Interviewer: How does a small helical binder cover a site where exposed leucines lie among lysines, arginines and aspartates? It has to bury the greasy side chains while accommodating the charged ones.

Designer: That is the problem posed by this target, a bacterial abortive infection protein-like C-terminal domain-containing protein. All the structures and outcomes here are computed predictions, and none is an experimental measurement.

Interviewer: The target sequence is MTMDWCPGIREACNHWRNAPMLQQNLEALEQTLDQNNDACIDCAKTMVEVVCRVIVESFHTPLTPLKPVQETPRLSDWLSAAVRALKLGDIRDEKFKKLVSSHHKLAGALNDLRNQAGPASHGKDPYLERLAIHHRRSAVLAADAIVAFLHKAYLDAQLDPSSSREPWARFADDNVLIDEHVGLAVETDDEGLTSLQFLLPGGDVLPLSIEVSRLLYQLDREAYVEALNAARSANSEAMDHTSHSSLLGTEAHDEEENP

The starting binder, an 87-residue minibinder and our first incumbent, is SEKEALRELLDAAEEFLEAAAEELPDTKAARKFKKLAKQLVKKAKREPTPELVFAVVEIAQEAFQIVAGEGGDLERAIERLEEALEE

In silico complex, binder last:
């Protein structure tokens, strides 16, 4: 049975099907693996970088800039940005850093041993081949584990309403729970500001101040237009009432021509 | 030297294995794995042959795949450990 060295990378690429950089790099990684080509080591590192870029791009906005500030960001810069984008906390971030450090040390030690055992040991060809296999496998498994960790963290972030970028409809069971247990009241203060009061089952209240126009504009554009039309009509009637009452009371233009 | 590089590889593999093993769930199989892994590392430190050091590297990689959820089979890893210790 052939052991798969990059199942996490494949799963991430399957999730992000519409990211051509990921798909192209997976093809390169698989080709170099099939060829027993040391280039797979660089392909694996590139895969980590590209996954980080995909994650950062999915969270980056002009109001929440997450992309690295460096002109030519390195893998470490992209990895840091991805960790920030996923809001990996100090505890989880420290475990991830320890994981990455341990991978780096192992890959480095394998590389060093390869250099020490190099061409000067011609009678060690089967040994050198085994060492090269371990070096390639270590590098690819390290990249795979990093990608798998980030992908899982990304998926977990989408499941938590506090961090998800998924639409409201994806949380249907949670939504029903809130809708069944949380009351809503509307209050207007002395200055005309509207406050939504979310009445929690324990008696606490969550206030939200919001303009009626912003609420309508963001949630239901058709309702916004209806409200605007109604407001315009009311304003015109108020002005017509004022204008009509200031008219000279003349109704001579409405005179019947009979009489 | 090559011998020094092999010992450094063993140290790196041990550190990596310890980091991965710390994240394994608290199961009967995981406790058995950790016990056998410590025995293998101890054996390899006594006599760091390429065979033993590569076995530690392989077991560390397997533990890591399990923790990462990327395959790996804890029962298979235990069988490999038992085989390596009997040699």
């Amino acid at each position: 049975m052939t052991m798969d060295w990059c199942p996490g990378i494949r799963e991430a690429c399957n999730h992000w099907r519409n990211a051509p950089m990921l798909q192209q790099n997976l093809e390169a990684l698989e080709q170099t693996l099939d060829q027993n080509n040391d280039a797979c080591i660089d392909c694996a590192k590139t895969m980590v970088e590209v996954v980080c870029r995909v994650i950062v791009e999915s969270f980056h906005t002009p109001l929440t800039p997450l992309k690295p500030v460096q002109e030519t960001p390195r893998l470490s810069d992209w990895l840091s940005a991805a960790v920030r984008a996923l809001k990996l906390g100090d505890i989880r971030d420290e475990k991830f850093k320890k994981l990455v450090s341990s991978h780096h040390k192992l890959a480095g030690a394998l590389n060093d041993l390869r250099n020490q055992a190099g061409p000067a040991s011609h009678g060690k060809d089967p040994y050198l081949e085994r060492l090269a296999i371990h070096h390639r496998r270590s590098a690819v498994l390290a990249a795979d584990a990093i990608v798998a960790f980030l992908h899982k963290a990304y998926l977990d972030a989408q499941l938590d309403p506090s961090s998800s970028r998924e639409p409201w409809a994806r949380f249907a069971d949670d939504n029903v729970l809130i809708d069944e247990h949380v009351g809503l009241a509307v209050e207007t203060d002395d200055e005309g500001l509207t406050s939504l009061q979310f009445l929690l089952p324990g008696g606490d209240v969550l206030p939200l101040s919001i303009e009626v126009s912003r609420l309508l504009y963001q949630l239901d554009r058709e309702a916004y237009v209806e409200a605007l039309n109604a407001a315009r009509s009311a304003n015109s009637e108020a002005m017509d009432h004022t204008s009509h009452s200031s008219l000279l009371g003349t109704e001579a233009h409405d005179e019947e021509e009979n009489p | 030297s090559e011998k020094e590089a092999l010992r450094e590889l063993l140290d790196a593999a041990e550190e990596f294995l310890e980091a991965a093993a710390e994240e394994l769930p608290d199961t009967k199989a995981a406790r058995k794995f950790k016990k056998l892994a410590k025995q293998l590392v101890k054996k390899a430190k006594r006599e760091p042959t390429p065979e033993l050091v590569f076995a530690v590297v392989e077991i560390a990689q397997e533990a890591f795949q399990i923790v990462a959820g990327e395959g790996g089979d804890l029962e298979r890893a235990i069988e490999r450990l038992e085989e390596a210790l009997e040699e």

What does Phe16Leu + Gln61Ala do?

Designer: In helix 1, the binder's Phe16 rests against the target's Ser102, His103 and Leu106. In helix 3, Gln61 hydrogen-bonds to target Arg137 and touches Leu141. The pair is predicted to destabilize the complex. Leu16 keeps only Ser102 and Ala61 only Leu141, so lost packing and a lost hydrogen bond may both contribute.

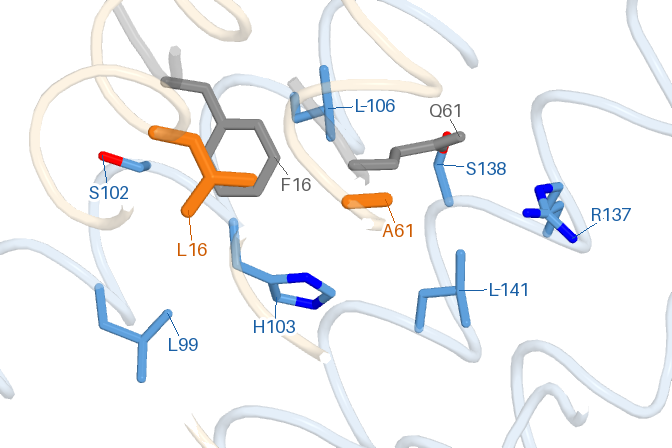
Phe16Leu + Gln61Ala near target Ser102, His103, Leu106, Arg137 and Leu141, with old side chains gray, new ones orange and target residues blue. These views use one predicted model apiece and draw its polar contacts as dashes; the text goes by what most predictions agree on, which may be fewer bonds.

Interviewer: What about Glu8Pro + Leu9Trp?

Designer: The binder's Glu8 sits near a like charge, target Asp112, while Leu9 packs against Ala109 and Leu110. Destabilization is predicted. Pro8 grazes Ala109, Trp9 reaches Leu106, Leu110 and Ser138, and the binder shifts. Proline disrupts helices and tryptophan needs room, so either could outweigh any relief of repulsion.

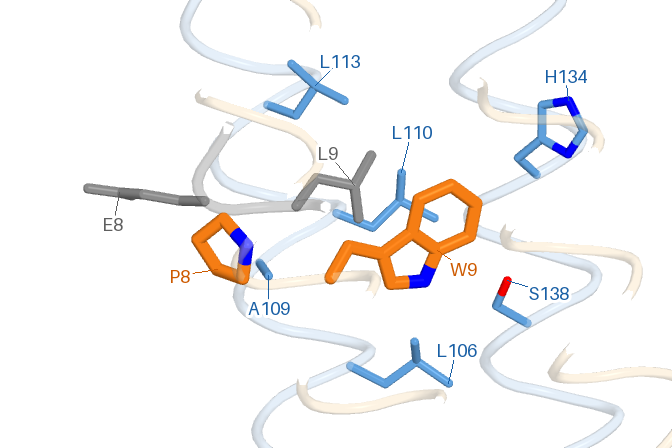
Glu8Pro + Leu9Trp near target Leu106, Ala109, Leu110 and Ser138.

Interviewer: And Leu9Phe + Glu15Leu?

Designer: This alters the same leucine and removes the salt bridge from binder Glu15 to target Lys105. It is predicted to destabilize the complex, and no reliable binding arrangement emerges. Crowding at position 9 is plausible, but there are no trustworthy contacts to confirm it.

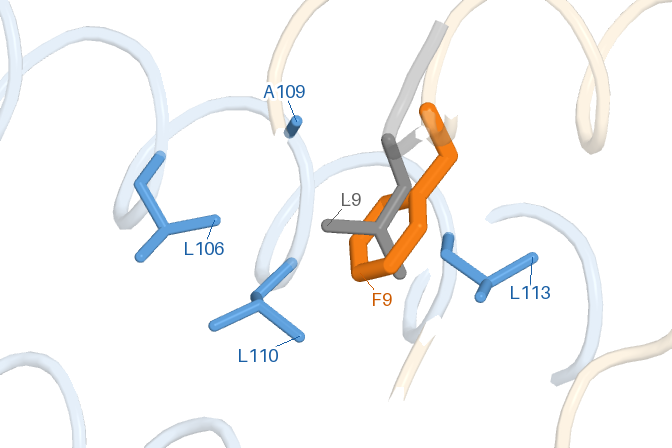
Leu9Phe, laid onto the incumbent's pose, near target Leu106, Ala109, Leu110 and Leu113.

Interviewer: How does Ala12Tyr + Ala13Trp fare?

Designer: The binder's Ala12 lies against target Lys105 and Leu106, and Ala13 just brushes Leu106. The prediction is a less stable complex. Both rings contact Leu106, with Tyr12 also reaching Ser102 and Trp13 reaching Ser138. However, the binder moves, and its Glu22 loses a salt bridge to target Lys98. The added bulk probably displaces helix 1.

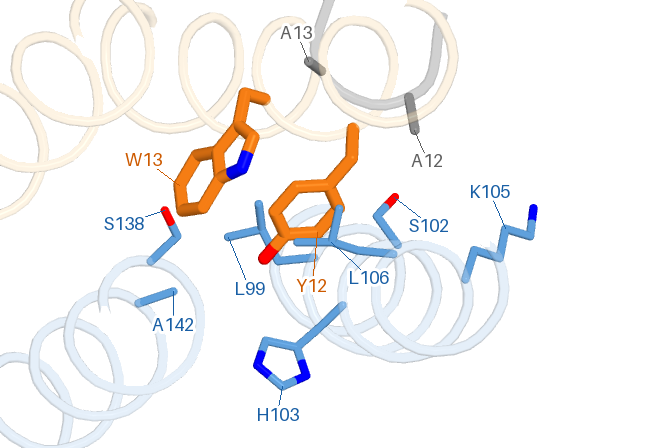
Ala12Tyr + Ala13Trp near target Ser102, Lys105, Leu106 and Ser138.

Interviewer: What happens with Ala5Met + Leu9Trp?

Designer: The binder's Ala5 nestles against target Leu113 and Gln116, one helical turn from Leu9 and its contacts with Ala109 and Leu110. This step is predicted to destabilize the complex severely. The binder's placement becomes uncertain, perhaps because two enlarged side chains cannot fit along a closely packed face.

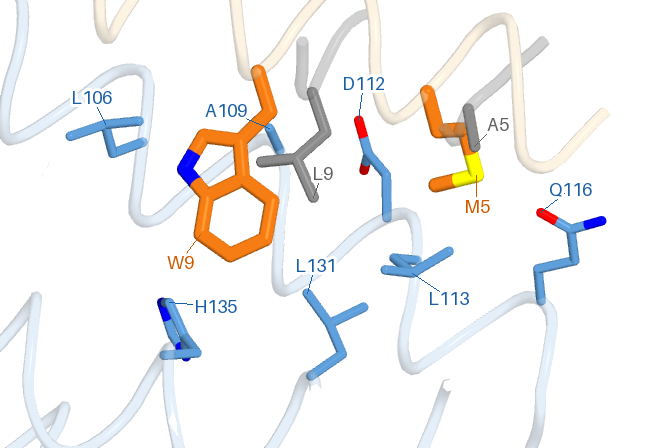
Ala5Met + Leu9Trp near target Leu106, Ala109, Leu113 and Gln116.

Interviewer: And Leu9Arg + Glu62Gln?

Designer: Leu9 has those same nonpolar partners, while the binder's Glu62 only skims target Met3 and Arg137. A large destabilization is predicted, again without a dependable pose. Burying a long, charged arginine among leucines is a likely cost, though the step does not separate it from the loss of the acid.

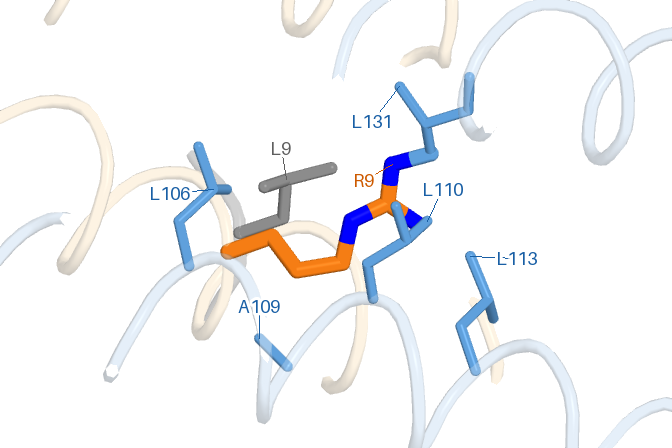
Leu9Arg near target Leu106, Ala109, Leu110 and Leu113.

Interviewer: What does Phe54Gln + Val57His bring?

Designer: In helix 3, the binder's Phe54 packs against target Tyr127, Arg130, Leu131 and His134, and Val57 lightly touches Leu106 and His134. The complex is predicted to be far less stable, with no convincing placement of the binder. I infer that polar groups are poor replacements on this hydrophobic face.

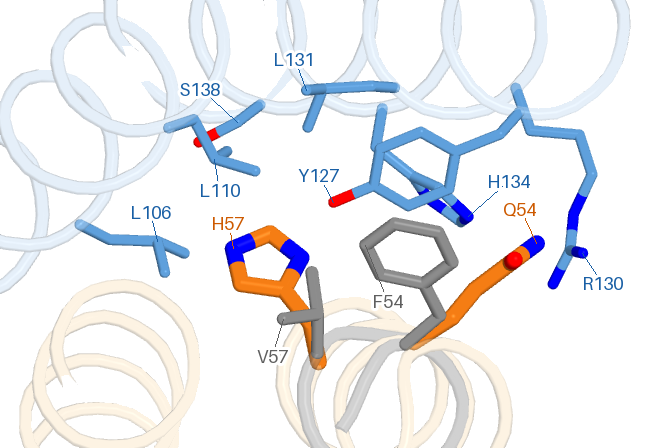
Phe54Gln + Val57His, laid onto the incumbent's pose, near target Leu106, Tyr127, Arg130, Leu131 and His134.

Interviewer: How about Phe54Tyr + Glu70Phe?

Designer: Phe54 starts in that same niche. Glu70, in a binder loop, touches target Pro7 and Ala148, hydrogen-bonds to the Gly8 backbone and sits near the like charge of Asp144. Together the substitutions are predicted to destabilize the complex. Tyr54 keeps the old ring's partners, while Phe70 lies on Pro7, Gly8, Glu11 and Ala148 without the hydrogen bond. The contacts do not settle which change is costly.

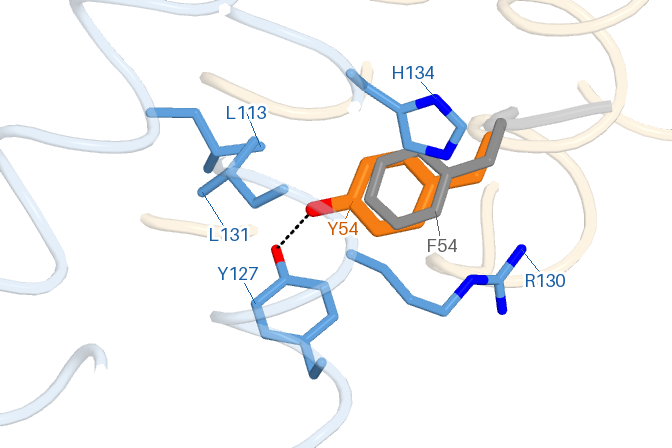
Phe54Tyr near target Tyr127, Arg130, Leu131 and His134.

Interviewer: And Glu15Gln + Glu22Gly?

Designer: These binder glutamates form salt bridges with target Lys105 and Lys98, respectively. Replacing both is predicted to destabilize the complex. Gln15 still touches Lys105, but Gly22 makes no lasting contact. The lost charge pairs may matter, as may glycine's tendency to loosen a helix.

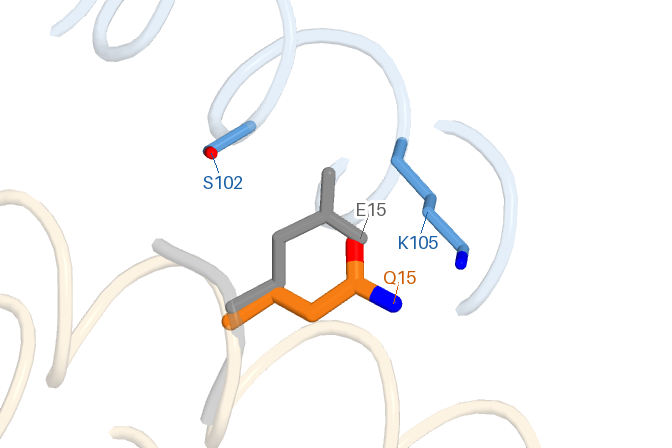
Glu15Gln near target Ser102 and Lys105.

Interviewer: What of Phe16Met + Glu70Gln?

Designer: The binder's Phe16 covers target Ser102, His103 and Leu106, and Glu70 lies by Pro7, Gly8 and Ala148, close to Asp144. This pair is predicted to stabilize the complex and gives a new incumbent. Met16 keeps the phenylalanine's partners. Gln70 hydrogen-bonds to Asp144 and the Leu141 backbone, and packs against Ala145. Turning repulsion into hydrogen bonding is an appealing explanation, but methionine may share the credit.

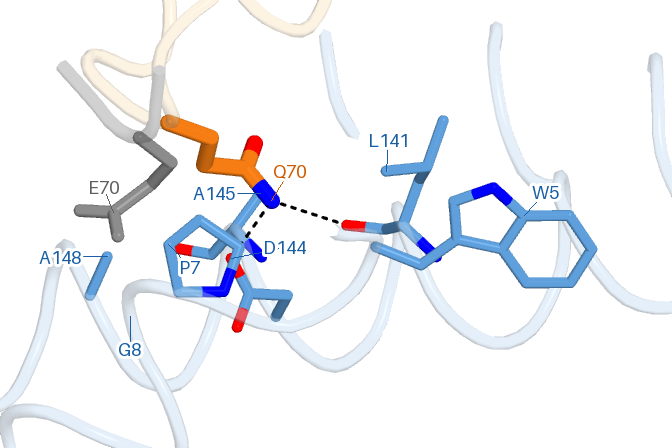
Glu70Gln near target Pro7, Leu141, Asp144 and Ala145.

Interviewer: From there, what does Ser1Thr + Ala5Phe do?

Designer: The binder's Ser1 makes a backbone hydrogen bond with target Gln116, and Ala5 touches Leu113. Predicted stability falls relative to the incumbent. Thr1 has no persistent contact, while Phe5 spreads over Asp112, Leu113 and Gln116. The ring touches more of the target, yet may keep the end of the helix from settling.

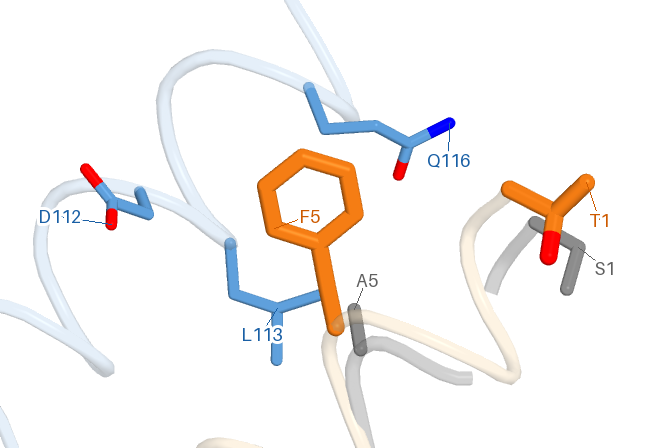
Ser1Thr + Ala5Phe near target Asp112, Leu113 and Gln116.

Interviewer: And Glu62Asp + Ala68Thr?

Designer: In the incumbent, Glu62 forms a salt bridge with target Arg137, and Ala68 hardly reaches Ala145. The step is predicted to stabilize the complex, so both substitutions carry forward. Asp62 retains the bridge, Thr68 packs against Ala145, and binder Glu51 gains a bridge to target Arg130. The shorter acid may pair with less loss of flexibility, or threonine may fill a small gap.

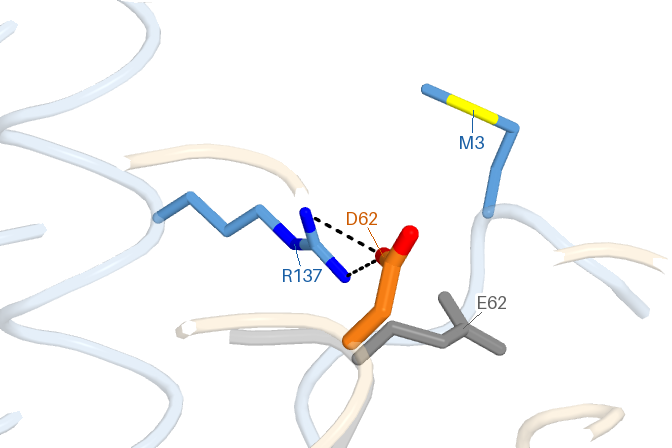
Glu62Asp near target Met3 and Arg137.

Interviewer: What about Leu9Val + Met16Thr?

Designer: The binder's Leu9 contacts target Ala109 and Leu110, and Met16 contacts Ser102, His103 and Leu106. Stabilization is predicted, making this the incumbent. Val9 keeps its partners and adds Leu113, while Thr16 trades packing for a hydrogen bond to the Ser102 backbone. Binder Glu2, Ala5 and Glu15 gain packing too, although the Glu51 bridge goes. Smaller side chains may let helix 1 sit closer, which would fit the setbacks with larger residues at position 9.

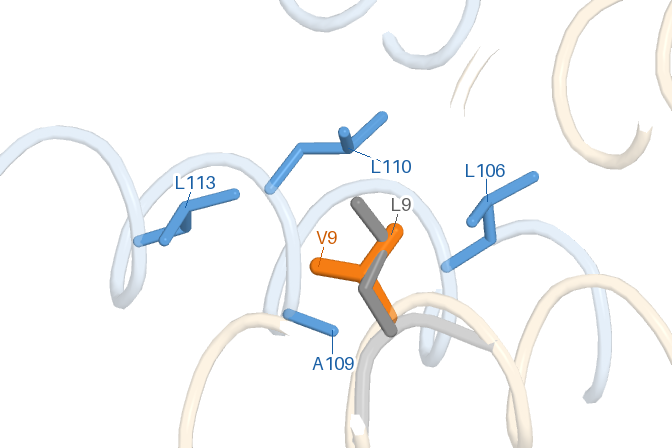
Leu9Val near target Leu106, Ala109, Leu110 and Leu113.

Interviewer: How does Glu15Val + Gln70Ala compare?

Designer: The binder's Glu15 touches target Ser102 and bridges to Lys105, while Gln70 hydrogen-bonds to Asp144 and the Leu141 backbone. Predicted stability is essentially unchanged, and the incumbent stays. Val15 grazes Ser102 and Ala70 rests on Pro7. Those polar bonds seem dispensable here, so the earlier gain may owe more to removing the charge at position 70, or to the change at 16.

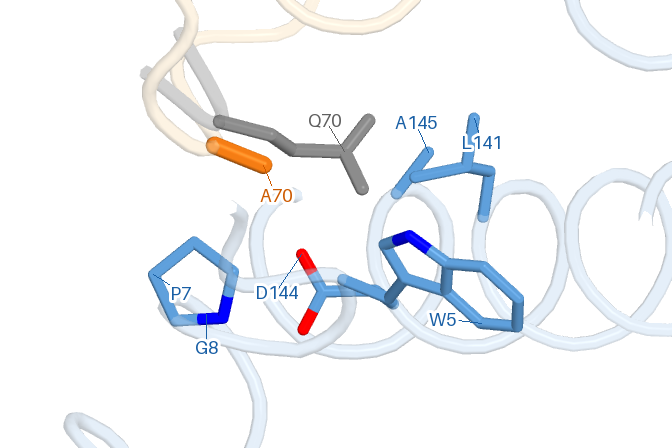
Gln70Ala near target Pro7, Leu141, Asp144 and Ala145.

Interviewer: And Ala19Asp + Gln65Ala?

Designer: The binder's Ala19 packs against target Leu99. Gln65 hydrogen-bonds to Arg137 and the Asp4 backbone, and touches Leu141. The pair is predicted to leave stability about the same, so it is not kept. Asp19 adds a salt bridge to Lys98 and a hydrogen bond to Ser102, while Ala65 loses regular contact. Gain and loss may cancel, or both may be small.

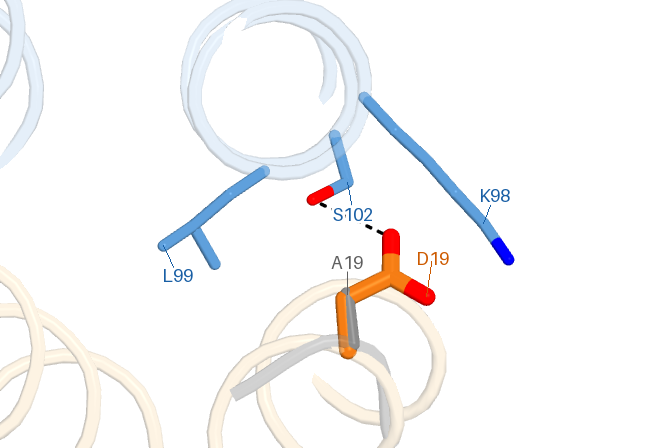
Ala19Asp near target Lys98, Leu99 and Ser102.

Interviewer: What does Glu15Tyr + Asp62Asn do?

Designer: It removes the binder acids that pair with target Lys105 and Arg137. No appreciable change in stability is predicted, and the incumbent stands. Tyr15 packs against Ser102, and Asn62 hydrogen-bonds to Arg137. These salt bridges apparently offer little over the neutral contacts replacing them, perhaps because water competes for the charges.

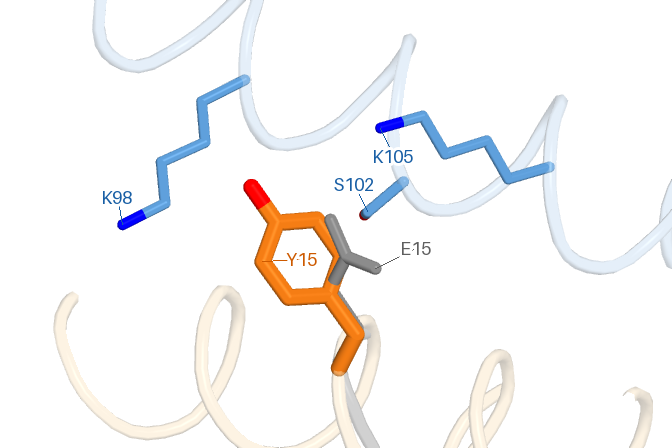
Glu15Tyr near target Lys98, Ser102 and Lys105.

Interviewer: Which design is best overall?

Designer: The one carrying Leu9Val + Phe16Thr + Glu62Asp + Ala68Thr + Glu70Gln. It is predicted to form a far more stable complex than the starting binder, with a confidently modelled interface. Its sequence is SEKEALREVLDAAEETLEAAAEELPDTKAARKFKKLAKQLVKKAKREPTPELVFAVVEIAQDAFQIVTGQGGDLERAIERLEEALEE

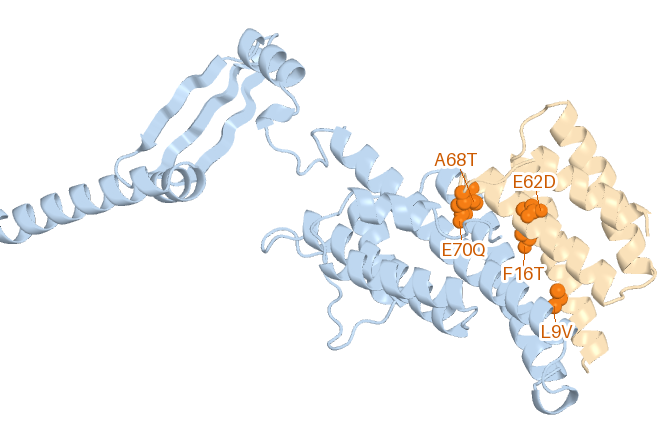
The whole final complex, with the target pale blue, the binder pale orange and side chains that differ from the start as orange spheres.

Interviewer: So what does this target want from a binder?

Designer: The predictions favor a close fit, although paired substitutions leave individual credit uncertain. On binder helix 1, they favor compact Ala5, Val9 and Ala12 along the target's Leu106, Ala109, Leu110 and Leu113, with Thr16 hydrogen-bonding to the Ser102 backbone.

On helix 3, they favor hydrophobic Phe54 against target Tyr127, Leu131 and His134, with Val57 beside it. Gln61 supplies hydrogen bonds around target Arg137 and Ser138, and Thr68 packs on Ala145. Binder Phe64 covers target Leu99, His103 and Leu141, though no step tests it.

Around the edges, the favored design has a neutral residue at binder position 70 near target Asp144, and keeps Glu22 paired with target Lys98. Binder position 62 accepts aspartate or asparagine, and position 15 can do without its charge. The predictions argue against bulky residues at binder positions 5, 9, 12 and 13, a charge at 9, polar replacements at 54 and 57, and proline or glycine within helix 1.